# Side-chain changes in a nanobody against a sugar O-acetyltransferase

The target was a sugar O-acetyltransferase from Actinomycetes, possibly a single domain of the protein. Its binding site comprised several short strands and the adjoining loops.

Target sequence: MNLTSRLNGLPFDDLDARRTVLTEIFGQPIPDSLSILPPFYCDYGLGASFGEHVFINQGCFFLDYGGIAIGDRVLIGPRVTLSTAGHPVELDERYDFITHAPIVIEDDVWIGAAATVTPGVTIGHGSVVGAGAVVARDVPPLSVVTATSAVERKRLKPASPTTGTAAGAVPDG

Starting nanobody (VHH) sequence: QLQLVESGGGLVQAGGSMRLSCAASRNIERDEMGWHRQAPGKQRELVAKIIGSVAFYADSVKGRFTISRDNTKNTVYLQMNSLKVEDTAVYYCAARDGRSGLVYWGQGTQVTVSS

Backbone model:
Amino acid sequence: MNLTSRLNGLPFDDLDARRTVLTEIFGQPIPDSLSILPPFYCDYGLGASFGEHVFINQGCFFLDYGGIAIGDRVLIGPRVTLSTAGHPVELDERYDFITHAPIVIEDDVWIGAAATVTPGVTIGHGSVVGAGAVVARDVPPLSVVTATSAVERKRLKPASPTTGTAAGAVPDG
Amino acid sequence: QLQLVESGGGLVQAGGSMRLSCAASRNIERDEMGWHRQAPGKQRELVAKIIGSVAFYADSVKGRFTISRDNTKNTVYLQMNSLKVEDTAVYYCAARDGRSGLVYWGQGTQVTVSS
């Protein structure tokens, strides 16, 4: 059985069982203060390391073969992807090997819901990554980076009332 | 290829301090660097590791040992304070290349803590 499948099949409130499986996934003792809400997914497990008081919300996905280091007091929103893996961009090499580069999340970082962090990125201490952002470059400490917010493209008409009576004939004129 | 050479080990009294160095043969900025130790008759265990700017420690050494690196010198350090007899071991430098996933080991340096 895949260890992440076993983790995600455990009762939500069985904290001891979930922590036992997490220890197996990461191949080392985990801080007592680490909180990971299921479901959680990773492809390697042994590449992830955590500081104290880290909180990881539901649905996060770590491709951690290249190394993921998470410092103290980091907050990770739901459905965040941390990917240390890629393929060569040149077509002649694309299928020849897999590329890796580490991700480093320094202390006190907050990563908003559904953000994606690509290989080789360092997010400096105290920074905030807005929801839905794709972080492909290092983020300096104490910085806020965001994706473009939704923009109204069209306003739809309300549904017609179901009154059965005609309304609003304009006097004339 | 990555070569790692430890230095700084030796004999020290309990309660004392010692600093280990690990010189790497190339830039290690993107590598996971670490110290492991092996006492006689025991399995090798992680002592400390550093990835980028973030360090992690075994519970048995937290607050006493500090891992650091100087990327301009391609060197990793382990500052060991408040040493205990149970810290006696051969200490190995290790590197995991974040690009390839390959792991490299040094030859080790003996640390002996006397009561």

All structures and binding outcomes described here were computed rather than measured. Residues are numbered sequentially along each chain, without an antibody numbering scheme. Each variant was compared with the parent sequence, meaning the best design up to that point.

## Arg99His

Arg99, in the binder's CDR3, only grazed target His100. For binding the target, Arg99His was predicted to be beneficial, and it was carried forward. His99 formed a backbone hydrogen bond to target His100, suggesting that the shorter side chain let the loop settle closer.

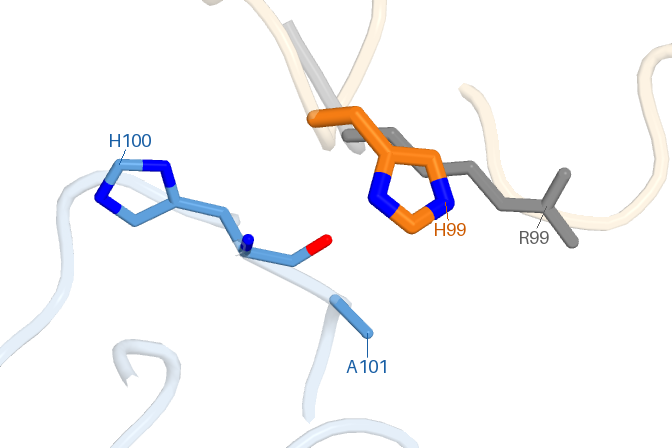
Arg99His near target His100 and Ala101, with the old side chain gray, the new one orange and target residues blue. In every panel, a dashed line is a polar contact in that particular model; the discussion ignores those that don't recur across predictions.

## Gly98Thr

The neighboring Gly98 lightly touched target Gly66, His100 and Ala101. With Gly98Thr, the nanobody was expected to bind more readily, and the change was kept. Threonine rested against target Gly66 and Pro102, probably filling space that glycine, lacking a side chain, had left empty.

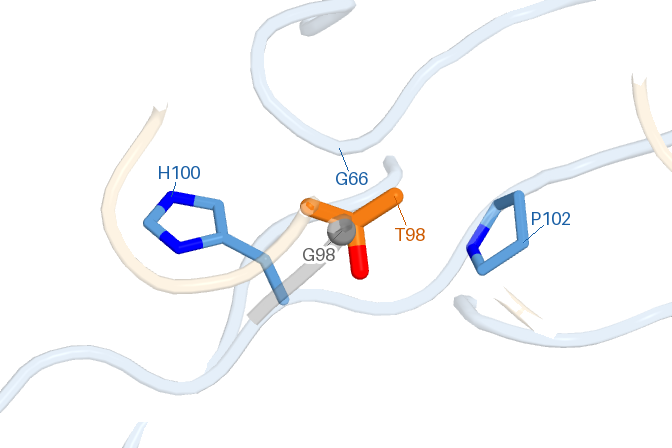
Gly98Thr near target Gly66, His100 and Pro102.

## Ile51Leu

In CDR2, Ile51 lay against target Ala69. The Ile51Leu variant's computed affinity improved greatly, and it became the parent sequence. Leucine retained that contact and also reached target Gly67, Ile68 and Pro102. The two side chains are isomers, so the gain likely came from shape: leucine branches farther from the backbone.

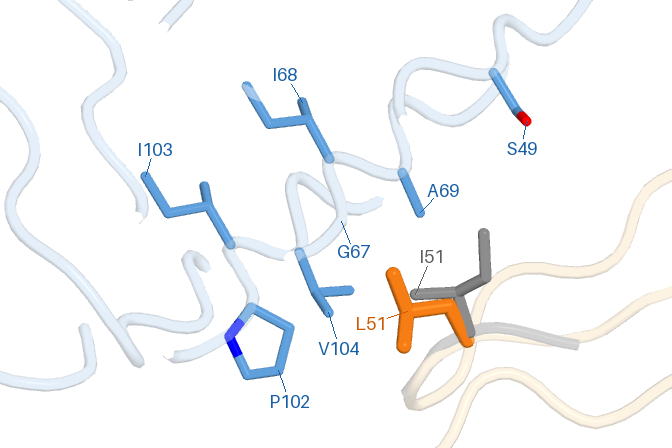
Ile51Leu among target Gly67, Ile68, Ala69 and Pro102.

## Leu51Arg

Binder Leu51 now covered target Gly67, Ile68, Ala69 and Pro102. Leu51Arg was highly detrimental to predicted binding, so leucine stayed. The complex could not be modelled reliably, but a long, charged side chain would plausibly suit this nonpolar patch poorly.

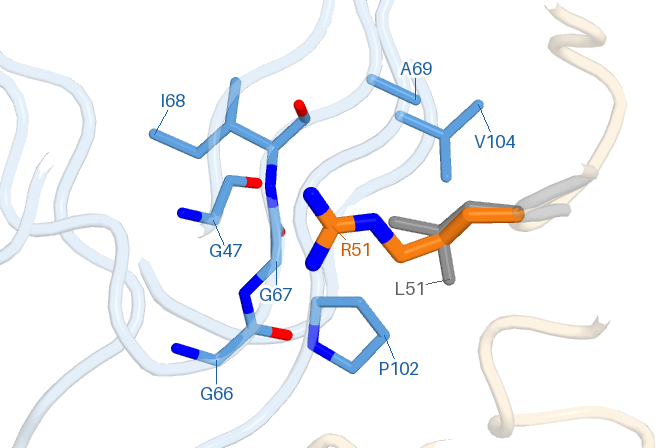
Leu51Arg, overlaid on the earlier design's pose, near target Gly67, Ile68, Ala69 and Pro102.

## Gly101Ile

Gly101 of CDR3 brushed target Tyr65. Carrying Gly101Ile, the nanobody was expected to bind less readily, and the change was dropped. Isoleucine met target Tyr65 and His100, but binder His99 lost contact with target Thr99, and binder Ser100 lost its backbone hydrogen bond to target Tyr65. The added bulk may have displaced the loop.

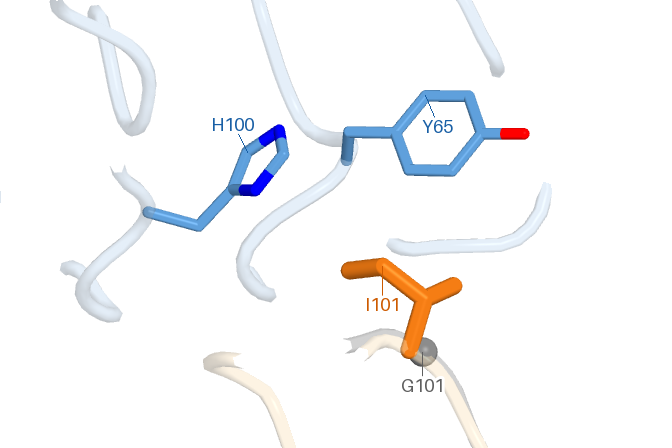
Gly101Ile beside target Tyr65 and His100.

## Gly52Tyr

Gly52 of CDR2 made marginal contact with target Val104. In silico, the Gly52Tyr variant's affinity fell far below that of the parent sequence, which was retained. No dependable binding arrangement emerged. The ring may have lacked room, or the loop may have needed glycine's flexibility.

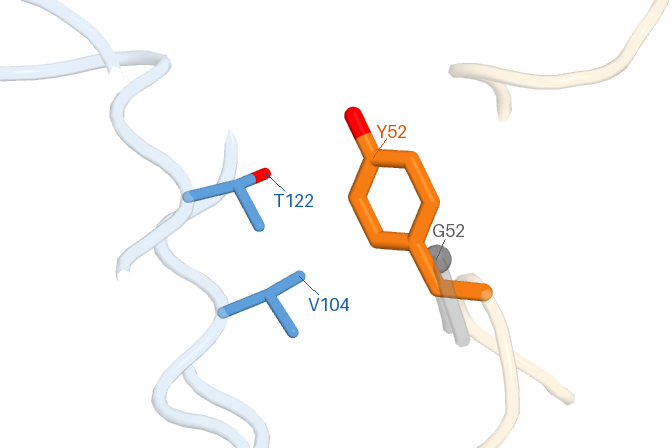
Gly52Tyr near target Val104 and Thr122.

## Arg96Trp

Arg96 of CDR3 donated a hydrogen bond to the backbone of target Tyr65. For binding, Arg96Trp was predicted to be strongly detrimental, and it was discarded. Tryptophan lay against target Tyr44, Gly47, Tyr65 and Gly67 without making that bond. Binder Thr98 also lost target Pro102, while binder His99 lost target Thr99 and a backbone hydrogen bond to target His100. The large ring apparently gained its contacts at the expense of the rest of CDR3.

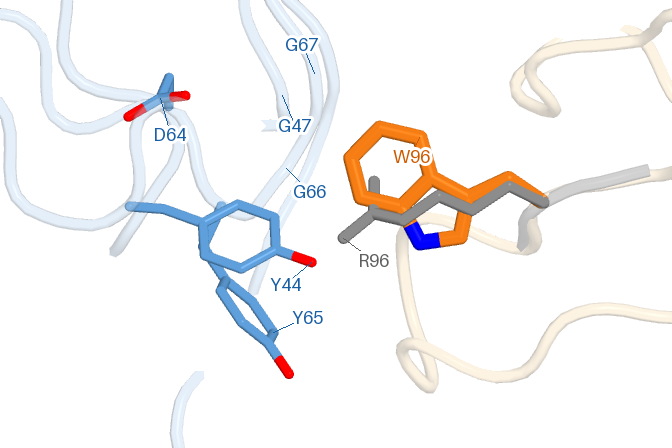
Arg96Trp among target Tyr44, Gly47, Tyr65 and Gly67.

## Arg30Thr

Arg30 of CDR1 leaned on target Pro102. With Arg30Thr, the nanobody was expected to bind about as before, and arginine stayed. Threonine kept the proline contact, although binder His99 lost target Thr99. A positive charge here therefore seemed dispensable.

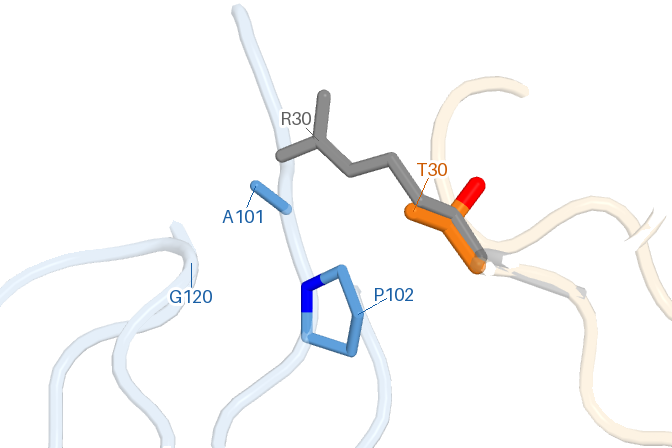
Arg30Thr near target Ala101, Pro102 and Gly120.

## Phe56Met

Phe56 of CDR2 sat against target Ser49, Phe50 and Ala69. The Phe56Met variant's modelled affinity declined, and it was set aside. Methionine touched target Gln28 instead, and binder Lys49 lost its hydrogen bond to target Ser49. Binder Val54 exchanged target Val104 and Glu106 for Gly71, suggesting that the phenyl ring had helped position CDR2.

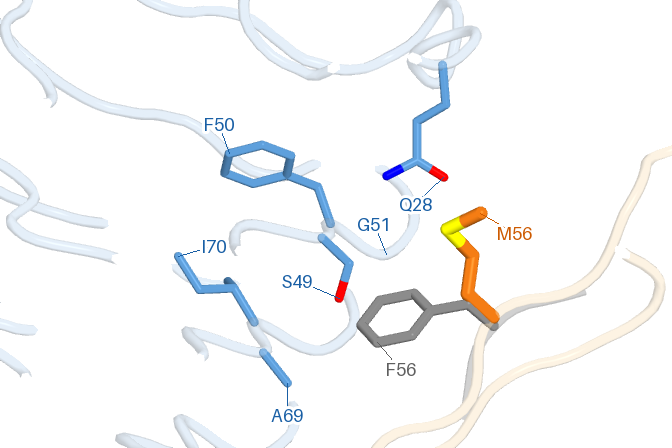
Phe56Met near target Gln28, Ser49, Phe50 and Ala69.

## Val54Phe

Val54 of CDR2 nestled among target Ala69, Val104 and Glu106. Val54Phe was very harmful to predicted binding, so valine remained. The variant could not be placed on the target with confidence; the ring was perhaps too large for the space valine occupied.

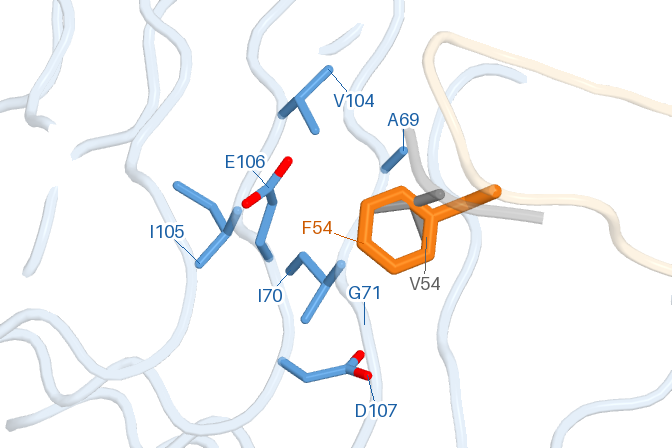
Val54Phe near target Ala69, Val104 and Glu106.

## Leu51Tyr

Tyrosine replaced binder Leu51, which contacted target Gly67, Ile68, Ala69 and Pro102. The resulting nanobody was expected to bind far less readily and was not kept. As with arginine, no reliable complex was obtained. A rigid ring with a polar tip probably fitted the patch poorly.

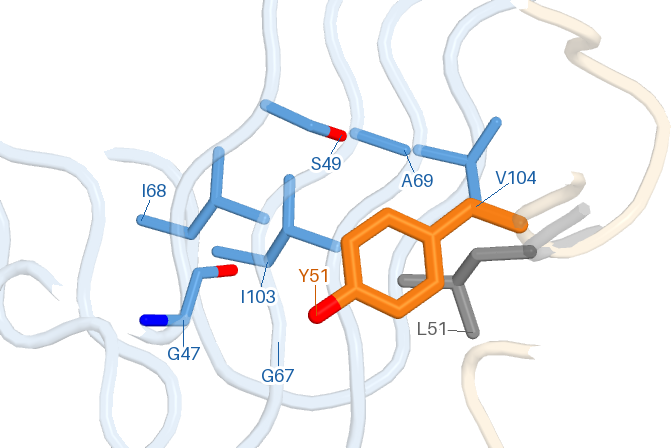
Leu51Tyr near target Gly67, Ile68, Ala69 and Val104.

## Arg30Met

Methionine replaced binder Arg30, which adjoined target Pro102. In silico, affinity was on par with the parent sequence, which stood unchanged. Methionine preserved the contact, again suggesting that it did not depend on charge.

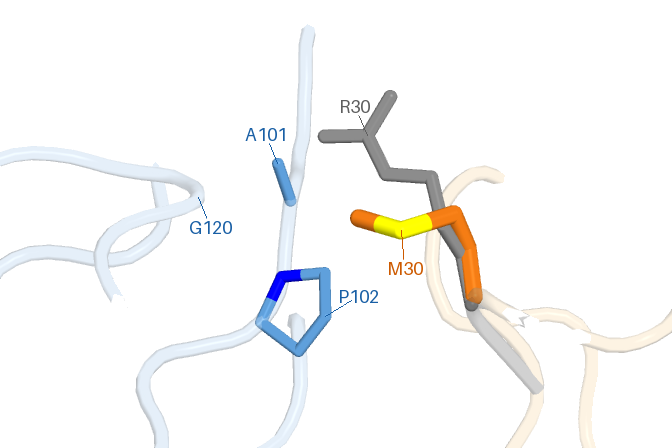
Arg30Met near target Ala101, Pro102 and Gly120.

## Leu51Phe

Phenylalanine replaced binder Leu51 over target Gly67, Ile68, Ala69 and Pro102. As far as predicted binding went, the change was severely detrimental, and leucine was retained. The ring reached the same residues, but binder Val54, Thr98 and His99 lost target Val104, Pro102 and Thr99, respectively. Even a nonpolar side chain, if oversized, apparently held its neighbors away from the target.

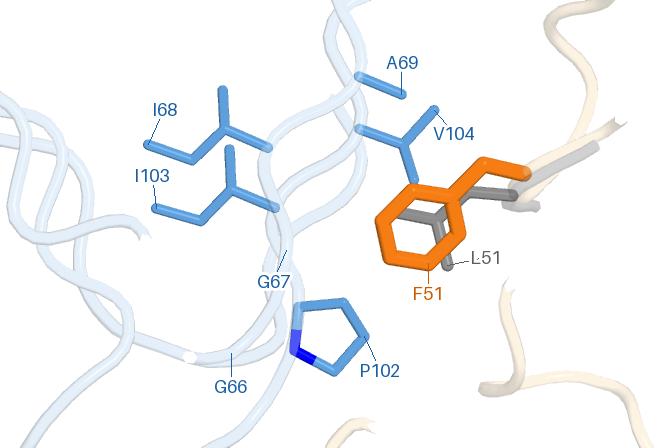
Leu51Phe among target Gly67, Ile68, Ala69 and Pro102.

## Phe56Tyr

Phe56Tyr added a hydroxyl to the binder ring that met target Ser49, Phe50 and Ala69. The nanobody was now expected to bind less readily, and the change was dropped. Tyrosine instead contacted target Gln28 and hydrogen-bonded to the backbone of target Pro29. Binder Val54 gained target Gly71, but binder Lys49 and His99 lost target Ser49 and Thr99, respectively. The new bond seemingly did not repay the loss of the original packing.

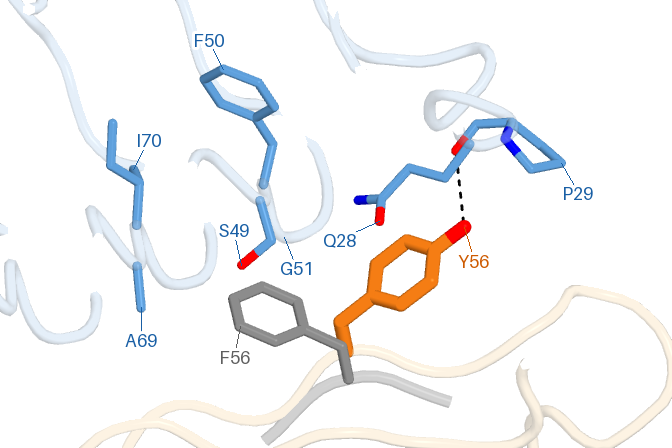
Phe56Tyr near target Gln28, Pro29, Ser49 and Phe50.

## Phe56Ser

Phe56Ser removed the binder ring that covered target Ser49, Phe50 and Ala69. Computed affinity declined steeply relative to the parent sequence, so phenylalanine stayed. Serine only skimmed target Ser49 and Phe50. The surrounding contacts shifted as they had with tyrosine, and binder Arg30 also lost target Pro102. Serine was probably too small and polar to stand in for the ring.

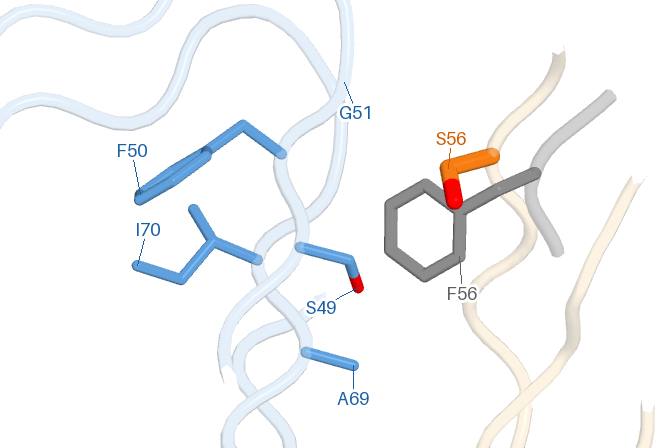
Phe56Ser near target Ser49, Phe50 and Ala69.

## Arg30Lys

Arg30Lys conserved the charge of the binder residue resting on target Pro102. For predicted binding, the change was essentially neutral, and it was not adopted. Lysine scarcely reached the proline, implying that this contact contributed little.

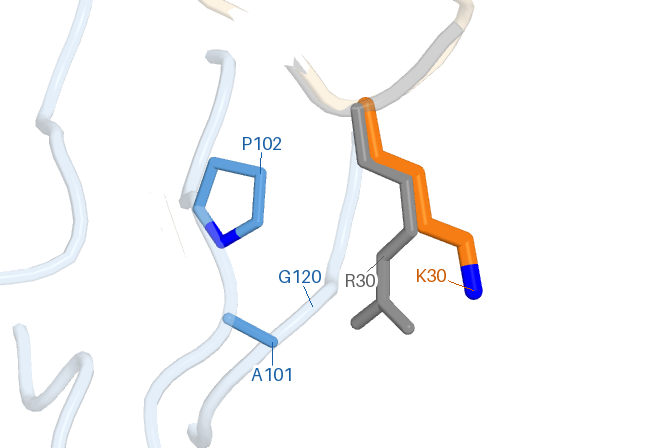
Arg30Lys near target Ala101, Pro102 and Gly120.

## Ile51Leu + Gly98Thr + Arg99His

The best design combined these three changes. It had a confidently modelled interface and was predicted to bind far better than the starting nanobody.

Final sequence: QLQLVESGGGLVQAGGSMRLSCAASRNIERDEMGWHRQAPGKQRELVAKILGSVAFYADSVKGRFTISRDNTKNTVYLQMNSLKVEDTAVYYCAARDTHSGLVYWGQGTQVTVSS

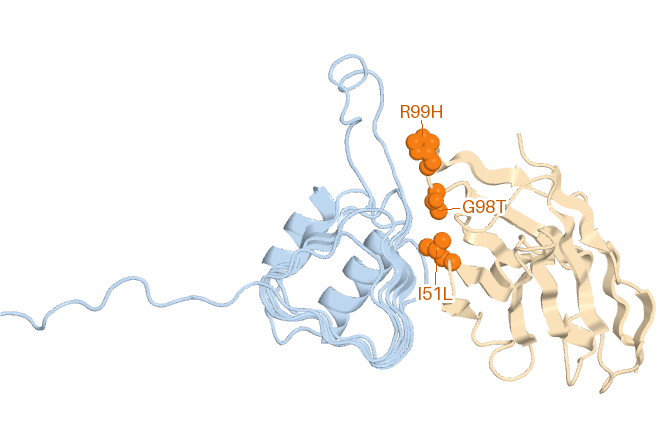
The final complex, with the target pale blue, the binder pale orange and the Ile51Leu + Gly98Thr + Arg99His side chains as orange spheres.

Against this target, the predictions favored a closely fitted, nonpolar CDR2 surface: leucine at position 51 over target Gly67 to Ala69 and Pro102, compact valine at 54, phenylalanine at 56 and glycine at 52. Around it, binder Lys49 and Ser53 formed hydrogen bonds, and framework Lys62 made a salt bridge with target Glu52, although none of these three was varied.

In CDR3, the predictions favored arginine at 96 bonding to the backbone of target Tyr65, threonine at 98 against target Gly66 and Pro102, histidine at 99 beside target Thr99 and His100, and glycine at 101. Binder position 30 tolerated every side chain tried. The changes to avoid were arginine or aromatic rings at 51, large rings at 52, 54 or 96, added bulk at 101, and replacement of Phe56. Extra contacts at one position did not improve predicted binding when they cost established ones nearby.